# Shaping a minibinder against a TerB family protein

How can a small helical protein cover a surface that is partly oily and partly charged? This site mixes hydrophobic side chains with acidic and basic ones, across both helices and loops. Covering the hydrophobic groups releases water, but covering a charge without offering it a partner carries a cost.

The target is a TerB family tellurite resistance protein from Bacteroidales, possibly a single domain of it, and the binder has 64 residues. All structures and outcomes here come from computation, with nothing measured in the laboratory.

Target sequence: MNTDIKNLAAVLATVVWADGVYDEAEKVAVEEIAEALELDNAELTAAVEAALGEVENMNEEQVNEYILNNSAEIDEEEAEIVFEAALQIAIVDGVLGTEEVDNLLAVASALGIDDARAVLLIIDLAKEEEELELAF

Starting binder: DDEDEEIDEELRVVIEILRILMSIPEPTEKDIEIIRLIAYVLRKILERYGMLEIFEELLEELRQ

Backbone model:
Amino acid sequence: MNTDIKNLAAVLATVVWADGVYDEAEKVAVEEIAEALELDNAELTAAVEAALGEVENMNEEQVNEYILNNSAEIDEEEAEIVFEAALQIAIVDGVLGTEEVDNLLAVASALGIDDARAVLLIIDLAKEEEELELAF
Amino acid sequence: DDEDEEIDEELRVVIEILRILMSIPEPTEKDIEIIRLIAYVLRKILERYGMLEIFEELLEELRQ
Repeated sequence: MNTDIKNLAAVLATVVWADGVYDEAEKVAVEEIAEALELDNAELTAAVEAALGEVENMNEEQVNEYILNNSAEIDEEEAEIVFEAALQIAIVDGVLGTEEVDNLLAVASALGIDDARAVLLIIDLAKEEEELELAF
Repeated sequence: DDEDEEIDEELRVVIEILRILMSIPEPTEKDIEIIRLIAYVLRKILERYGMLEIFEELLEELRQ
């Protein structure tokens, strides 16, 4: 994968920011993402935690700018891979709601993924994850 | 233009999924949850494109 770990971690951190929770489930999800993408787990985990520190006190406008700045460096051909990783973080607590979906759509837009395509990816995941609660 | 047509094609797939789900006579709880998800995201996308009238027309059609 050509995407810089820092930029990937920034995207994942904004998803955690939208949910407001970073506990054991999210840490396991980050580990699984690192394994799937053949990245160093300690490096990805450290980068995610650093990015969480950066966004901790940001408002929505600042977070959207942070997403855009970090997504701009992500190759178009890797955009859906990064978006799929963001999806895994968003659903890890077993609930997908309006706040997470709003954030995911902003991430998709910043990555250059067509809105309809992003929605299809979200729908597919929601159907595949039978135990996922959809709070809409 | 070309971007609008491409979005329309994939958006039509999303709309067709909604039509299929809404046509289920005894939908499961999961079916209902997915319907709500699709309705939410369609509304947001169509609102962003200034096309909420299409969303309202779709909902009126599906109530039949």

Each round makes one or two changes to the template, meaning the best binder so far, and is judged against it.

## The target's C-terminal end and Asp102

Q: In round 1, Ile34 on the binder's second helix rests against the target's Lys127. What does Ile34→Lys do?

A: Computed binding goes down sharply, and the change is dropped. The model cannot place the binder reliably, so there are no new contacts to read. Putting a positive charge beside the target's lysine is a plausible cause.

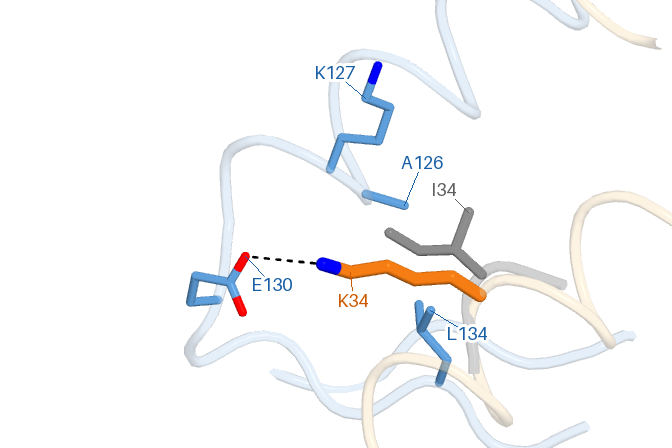
Ile34→Lys near the target's Ala126, Lys127, Glu130 and Leu134, with the old side chain gray, the new one orange and target residues blue. In every panel, a dashed line is a polar contact in that particular model; the text counts only contacts that most of the models share.

Q: Round 2 pairs Leu11→Val with Glu33→Val. Leu11, on the binder's first helix, grazes the target's Ala116, while Glu33, on the second, lies against its Leu134. How does the pair fare?

A: It brings a large drop in computed binding and is set aside. Val33 still meets Leu134 and the binder's Val41 gains the target's Leu105, but Val11 has no lasting target contact. Valine favors helices less than either original residue, so one or both changes may weaken the fold.

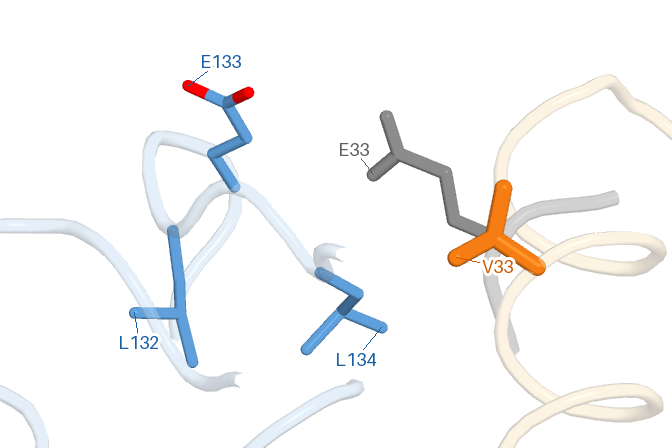
Glu33→Val beside the target's Leu132, Glu133 and Leu134.

Q: The binder's Tyr40, on helix 2, contacts the target's Thr98, Val101, Asp102 and Phe136, and hydrogen-bonds to Asp102. What follows from Tyr40→Phe in round 3?

A: Computed binding goes down, so tyrosine stays. Phenylalanine keeps the other neighbors but loses Asp102 altogether. The two side chains differ only by a hydroxyl, which suggests that its hydrogen bond to the carboxylate matters.

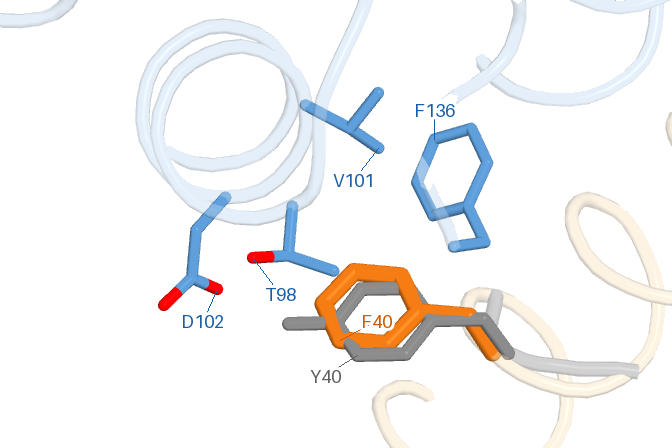
Tyr40→Phe among the target's Thr98, Val101, Asp102 and Phe136.

Q: Round 4 combines Leu11→Lys, at the fringe near the target's Ala116, with Tyr40→His, at the ring that bonds to its Asp102. What is the result?

A: Computed binding falls steeply, with no trustworthy arrangement of the complex, and neither change is kept. Histidine may be too short to stand in for tyrosine, and lysine may disturb a hydrophobic position. Their effects cannot be separated.

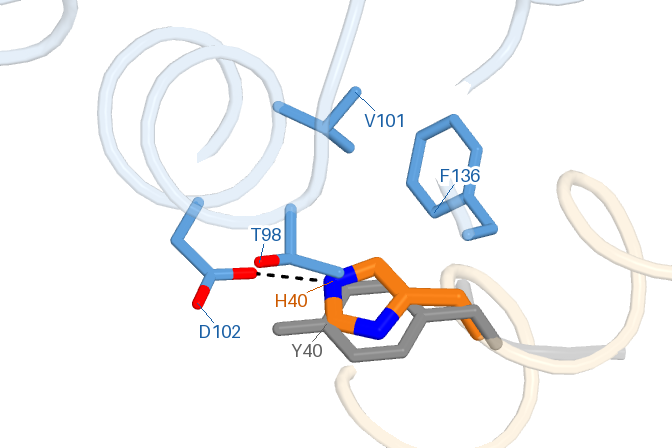
Tyr40→His with the target's Thr98, Val101, Asp102 and Phe136.

## The target helix that begins at Asp115

Q: Arg48, late in the binder's helix 2, forms a salt bridge with the target's Asp115. How does Arg48→Lys compare in round 5?

A: Computed binding goes up, and Lys48 enters the template. The salt bridge survives, and the binder's Tyr49, already hydrogen-bonded to Asp115, now also settles against it. The slimmer lysine may leave more room for the ring while supplying the same charge.

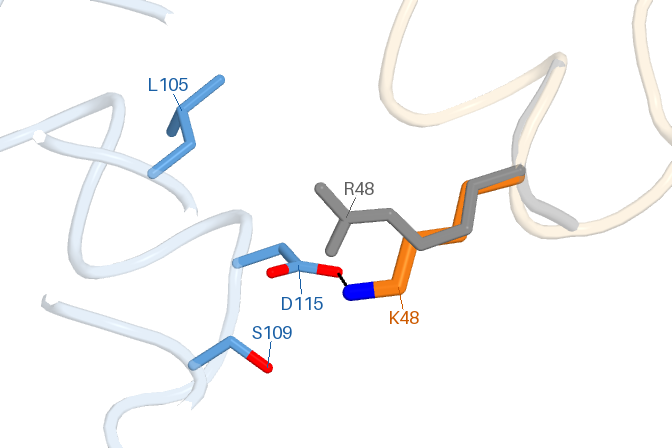
Arg48→Lys near the target's Leu105, Ser109 and Asp115.

Q: Round 6 makes Val14→Leu on the binder's helix 1, where valine sits against the target's Val119 and Leu120. What does the extra carbon do?

A: Down goes computed binding, by a wide margin, and valine is retained. Leu14 meets Ala116 and Val119 but loses Leu120. The binder's Glu10 also parts from the target's Arg117 and Leu120, and its Arg36 from Phe136. The longer side chain probably shifts the helix out of a snug fit.

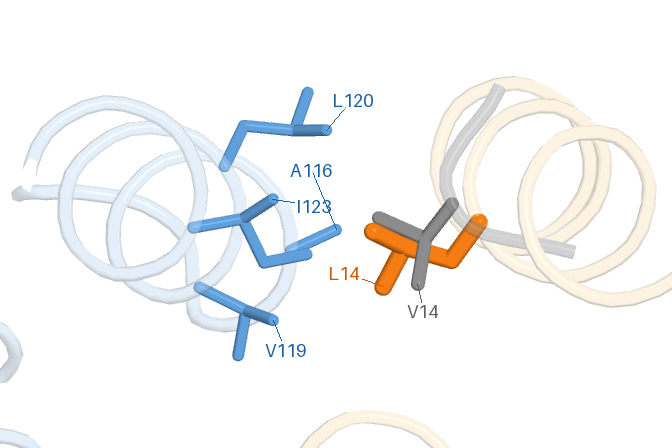
Val14→Leu facing the target's Ala116, Val119, Leu120 and Ile123.

Q: The binder's Leu37, midway along helix 2, touches the target's Ile122 and Phe136. What comes of Leu37→Phe in round 7?

A: Computed binding goes down and the template stands. The ring adds the target's Val101, Val119 and Ile123, but helix 1 shifts: binder residues Val13 and Val14 gain Ala116, Val14 loses Val119, and Glu10 leaves Arg117 and Leu120 while nearing the like-charged Asp115. In this template, the local gain seems to be outweighed elsewhere.

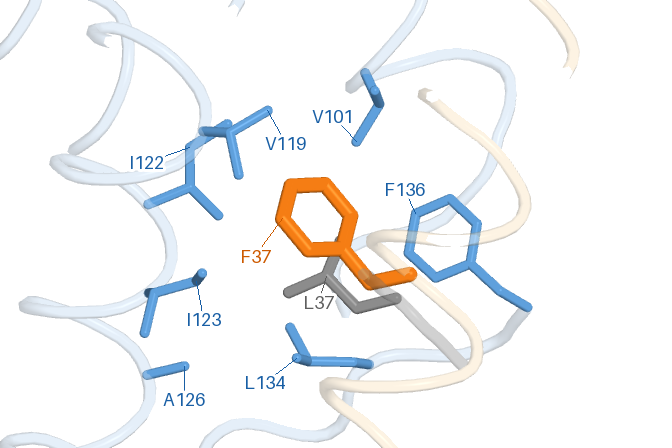
Leu37→Phe amid the target's Val101, Val119, Ile122, Ile123 and Phe136.

## The rim of the interface

Q: Round 8 makes Val13→Glu and Leu59→Ile. Val13, on the binder's helix 1, only brushes the target's Leu120, and Leu59, on helix 3, has no regular target partner. Where does this lead?

A: Computed binding goes up, and both changes join the template. Glu13 lies against Leu120, while Ile59 stays clear of the target. Glutamate's longer stem may cover the leucine while leaving its charge in water, but isoleucine could also help within the binder, so neither earns the credit alone.

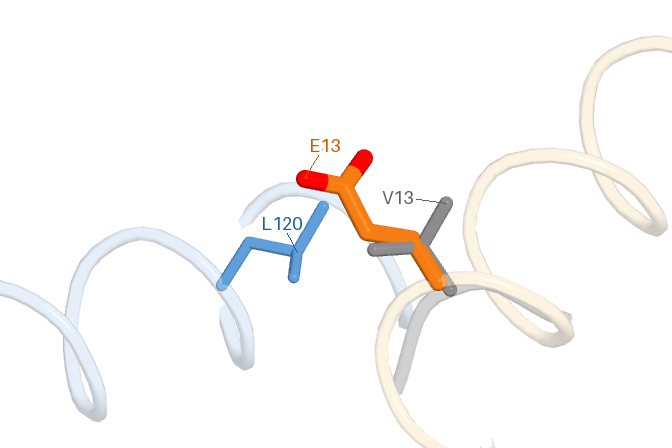
Val13→Glu next to the target's Leu120.

Q: Round 9 tries Leu11→Val by itself, at the binder position that skims the target's Ala116. What happens?

A: The change lowers computed binding and is not kept. Val11 skims Ala116 just as leucine does, and the binder's Lys48 gains contact with the target's Asp115, so the contacts do not explain the loss. Leucine may support the binder's own fold, which would also fit rounds 2 and 4.

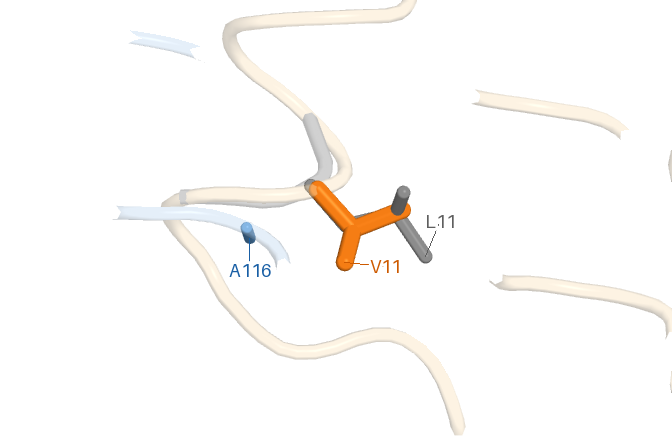
Leu11→Val near the target's Ala116.

Q: The binder's Lys30, early in helix 2, hydrogen-bonds to the target backbone at Ala126, Glu129 and Leu132, while Tyr40 bonds to the target's Asp102. What do Lys30→Pro and Tyr40→Leu do in round 10?

A: Computed binding goes down heavily, and both are discarded. Pro30 loses hold of the target, and Leu40 touches only Val101 and Phe136. The binder's Arg36 and Lys44 find new hydrogen bonds, but its Glu10 and Glu13 lose the target's Leu120. Neither new side chain can donate a hydrogen bond, so anchoring probably suffers at both sites.

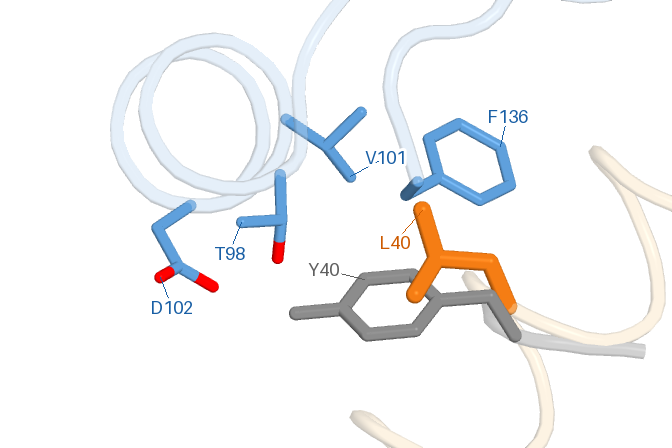
Tyr40→Leu beside the target's Thr98, Val101, Asp102 and Phe136.

## Around the target's Ile123 and Leu120

Q: Round 11 returns to the binder's Ile34, which leans on the target's Lys127. How does Ile34→Leu fare?

A: Computed binding holds about level, so the template keeps isoleucine. Leu34 retains Lys127 and adds the target's Ala126 and Leu134. Together with round 1, this suggests that an uncharged, hydrophobic side chain matters more here than its exact branching.

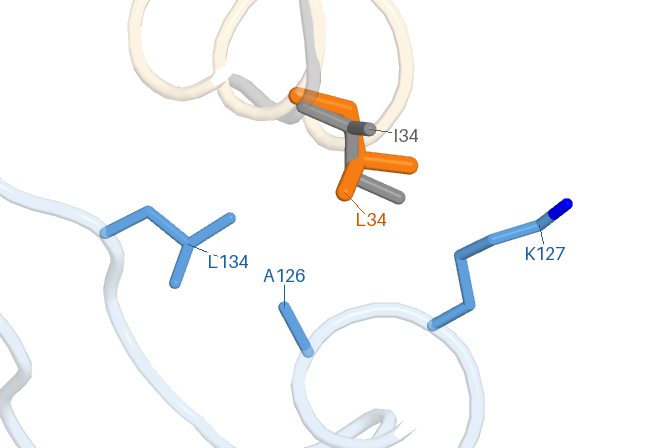
Ile34→Leu against the target's Ala126, Lys127 and Leu134.

Q: Round 12 combines Ile34→Leu with Leu37→Phe, replacing the binder residues that touch the target's Lys127 and its Ile122 and Phe136, respectively. What is the effect?

A: There is no clear movement in computed binding, and neither is adopted. Leu34 meets Lys127 and Leu134, and Phe37 again spreads across the hydrophobic patch. The binder's Glu33 gains a hydrogen bond to the Leu134 backbone, while its Ile45 loses the target's Val119. Gains and losses may cancel.

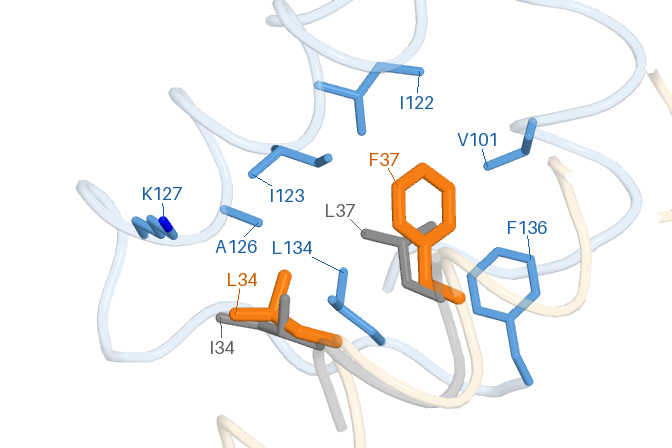
Ile34→Leu and Leu37→Phe near the target's Ile122, Ile123, Lys127, Leu134 and Phe136.

Q: Ile17, on the binder's helix 1, covers the target's Ile123. What does round 13 show with Ile17→Arg?

A: Computed binding is essentially unchanged, and isoleucine remains. Arg17 gives up Ile123, lies along the target's Leu120 and forms a salt bridge with its Asp124. The ion pair appears to repay the lost hydrophobic contact and little more.

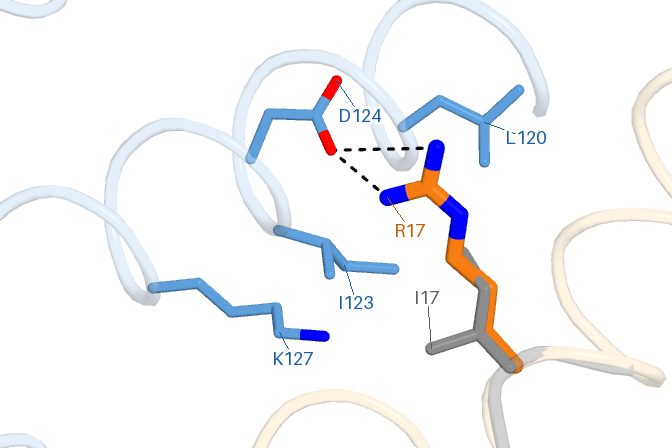
Ile17→Arg near the target's Leu120, Ile123, Asp124 and Lys127.

Q: Round 14 makes Glu10→Phe and Tyr49→His. The binder's Glu10 touches the target's Ala116, Arg117 and Leu120, close to the like-charged Asp114. Its Tyr49 rests on the target's Asp115 and hydrogen-bonds to it. How does this pair do?

A: A large fall in computed binding rules the pair out. Phe10 removes the like-charge pairing and meets Ala116, Val119 and Leu120, but loses Arg117. His49 keeps only the hydrogen bond, and the binder's Val14 loses both Val119 and Leu120. The new ring at position 10 may crowd out Val14, though His49 could share the blame.

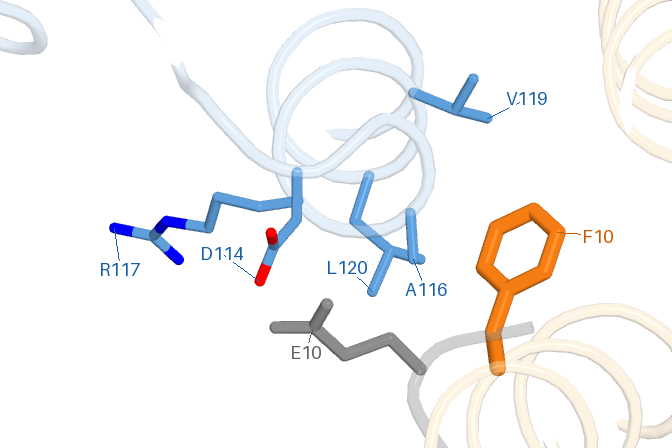
Glu10→Phe among the target's Asp114, Ala116, Arg117, Val119 and Leu120.

Q: Round 15 repeats Leu37→Phe, now on the template carrying Glu13 and Ile59. Leucine still touches the target's Ile122 and Phe136. What happens this time?

A: Computed binding stays about where it is, and leucine is kept. The ring again adds the target's Val101, Val119 and Ile123, but farther along the binder's helix 2, Lys44 loosens against Asp102, Ile45 loses Val119, and Tyr49 loses its hydrogen bond to Asp115. As in round 7, the bulk seems to cost contacts elsewhere, with a net effect that depends on the template.

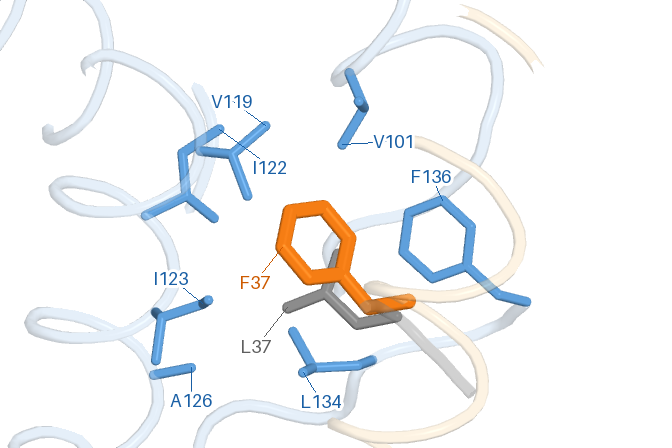
Leu37→Phe with the target's Val101, Val119, Ile122, Ile123 and Phe136.

Q: In round 16, Ile17→Arg accompanies Ile34→Leu, altering the binder's contacts with the target's Ile123 and Lys127. What do they do together?

A: Computed binding goes neither up nor down appreciably, and the template is unaltered. Arg17 again reaches the target's Leu120 and Asp124, and Leu34 its Ala126, Lys127 and Leu134. Each change behaves as it does alone, with no sign of cooperation.

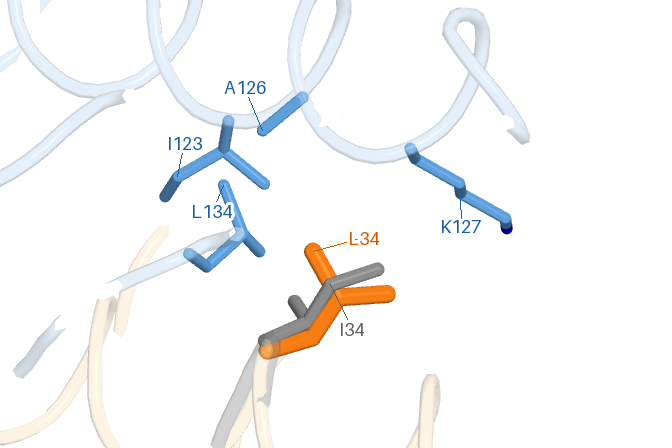
Ile34→Leu beside the target's Ile123, Ala126, Lys127 and Leu134.

## The target's aspartates and the binder's third helix

Q: Round 17 makes Tyr40→Ala and Tyr49→Ile. These binder tyrosines hydrogen-bond to the target's Asp102 and Asp115, respectively. What follows?

A: Computed binding goes down a long way, so both tyrosines stay. Ala40 hardly reaches the target's Phe136, and Ile49 makes no consistent contact. The binder's Lys44 also loosens against Asp102, and its Ile45 loses Val119. Removing both rings and their hydroxyls probably weakens helix 2's grip, though each one's share is unknown.

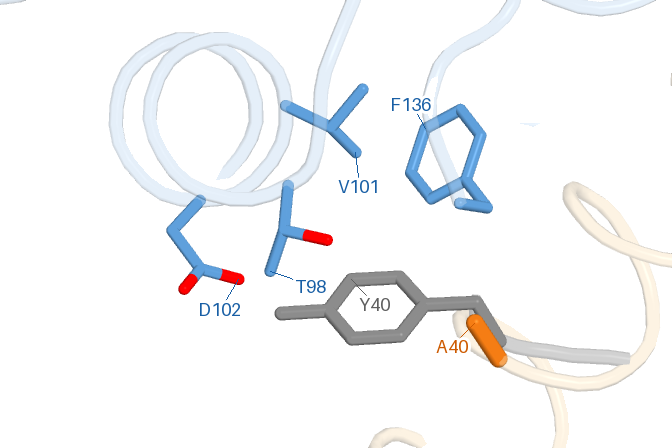
Tyr40→Ala opposite the target's Thr98, Val101, Asp102 and Phe136.

Q: The binder's Ile17 touches the target's Ile123, and its Lys44 forms a salt bridge with the target's Asp102. How do Ile17→Tyr and Lys44→Glu fare in round 18?

A: With this pair computed binding goes down, and neither is carried forward. Tyr17 keeps Ile123 and adds a hydrogen bond to the target's Lys127, whereas Glu44 sets one negative charge beside another at Asp102. That repulsion is the likelier cause, although neither change is tested alone.

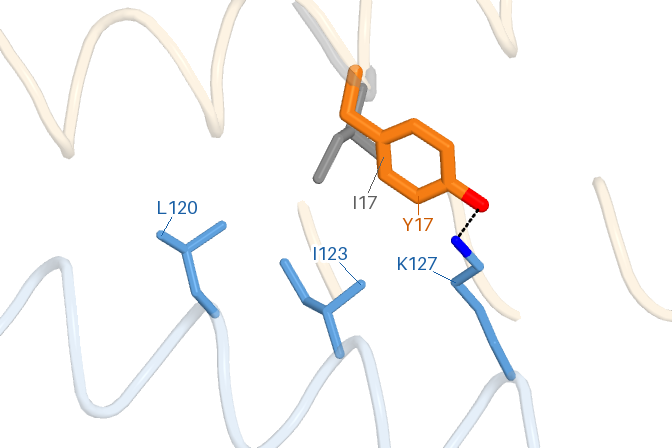
Ile17→Tyr near the target's Leu120, Ile123 and Lys127.

Q: Glu53, on the binder's helix 3, has no persistent contact with the target. What does Glu53→Asp do in round 19?

A: Computed binding shows no real change, and glutamate stays. Asp53 is likewise away from the target, so shortening the side chain while keeping its charge presumably leaves the interface undisturbed.

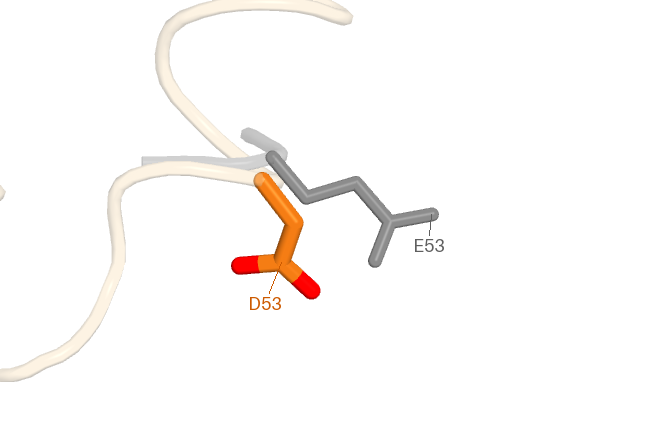
Glu53→Asp, with no target residue close enough to be drawn.

## What this target wants from a binder

The best design is the template from round 8, carrying Val13→Glu, Arg48→Lys and Leu59→Ile. Its computed binding is up on the starting binder's, and its interface is predicted with confidence.

Final binder: DDEDEEIDEELREVIEILRILMSIPEPTEKDIEIIRLIAYVLRKILEKYGMLEIFEELIEELRQ

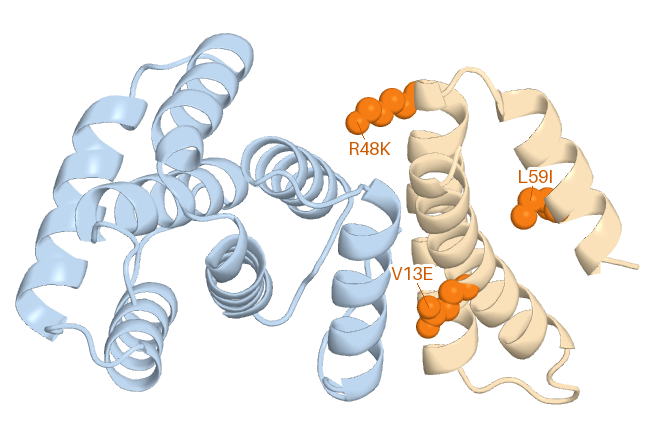
The whole final complex, with the target pale blue, the binder pale orange and the side chains that differ from the start as orange spheres.

The predictions favor a hydrophobic center of moderately sized side chains. The binder's Val14, Leu37, Ile38, Val41 and Ile45 cover the target's Val119, Leu120, Ile122, Ile123 and Phe136, although positions 38, 41 and 45 are never varied here. Position 14 prefers valine to leucine, position 34 accepts isoleucine or leucine, and position 17 tolerates arginine in place of isoleucine. Leu11 is worth keeping despite its slight contact with the target.

Around that center, the predictions favor hydrogen-bond donors and positive charges. The binder's Tyr40 and Lys44 serve the target's Asp102, its Lys48 and Tyr49 serve Asp115, and its Lys30 holds the target backbone at Ala126, Glu129 and Leu132. Single changes support the hydroxyl of Tyr40 and lysine over arginine at 48. The case for Lys30, Lys44 and Tyr49, as for Glu10, Glu13 and Ile59, rests on paired changes.

For predicted binding, avoid lysine facing the target's Lys127, an acid facing its Asp102, and the loss of donors to its aspartates. Be wary of extra bulk too: leucine at binder position 14 costs heavily, and phenylalanine at 37 touches more of the target while at best breaking even.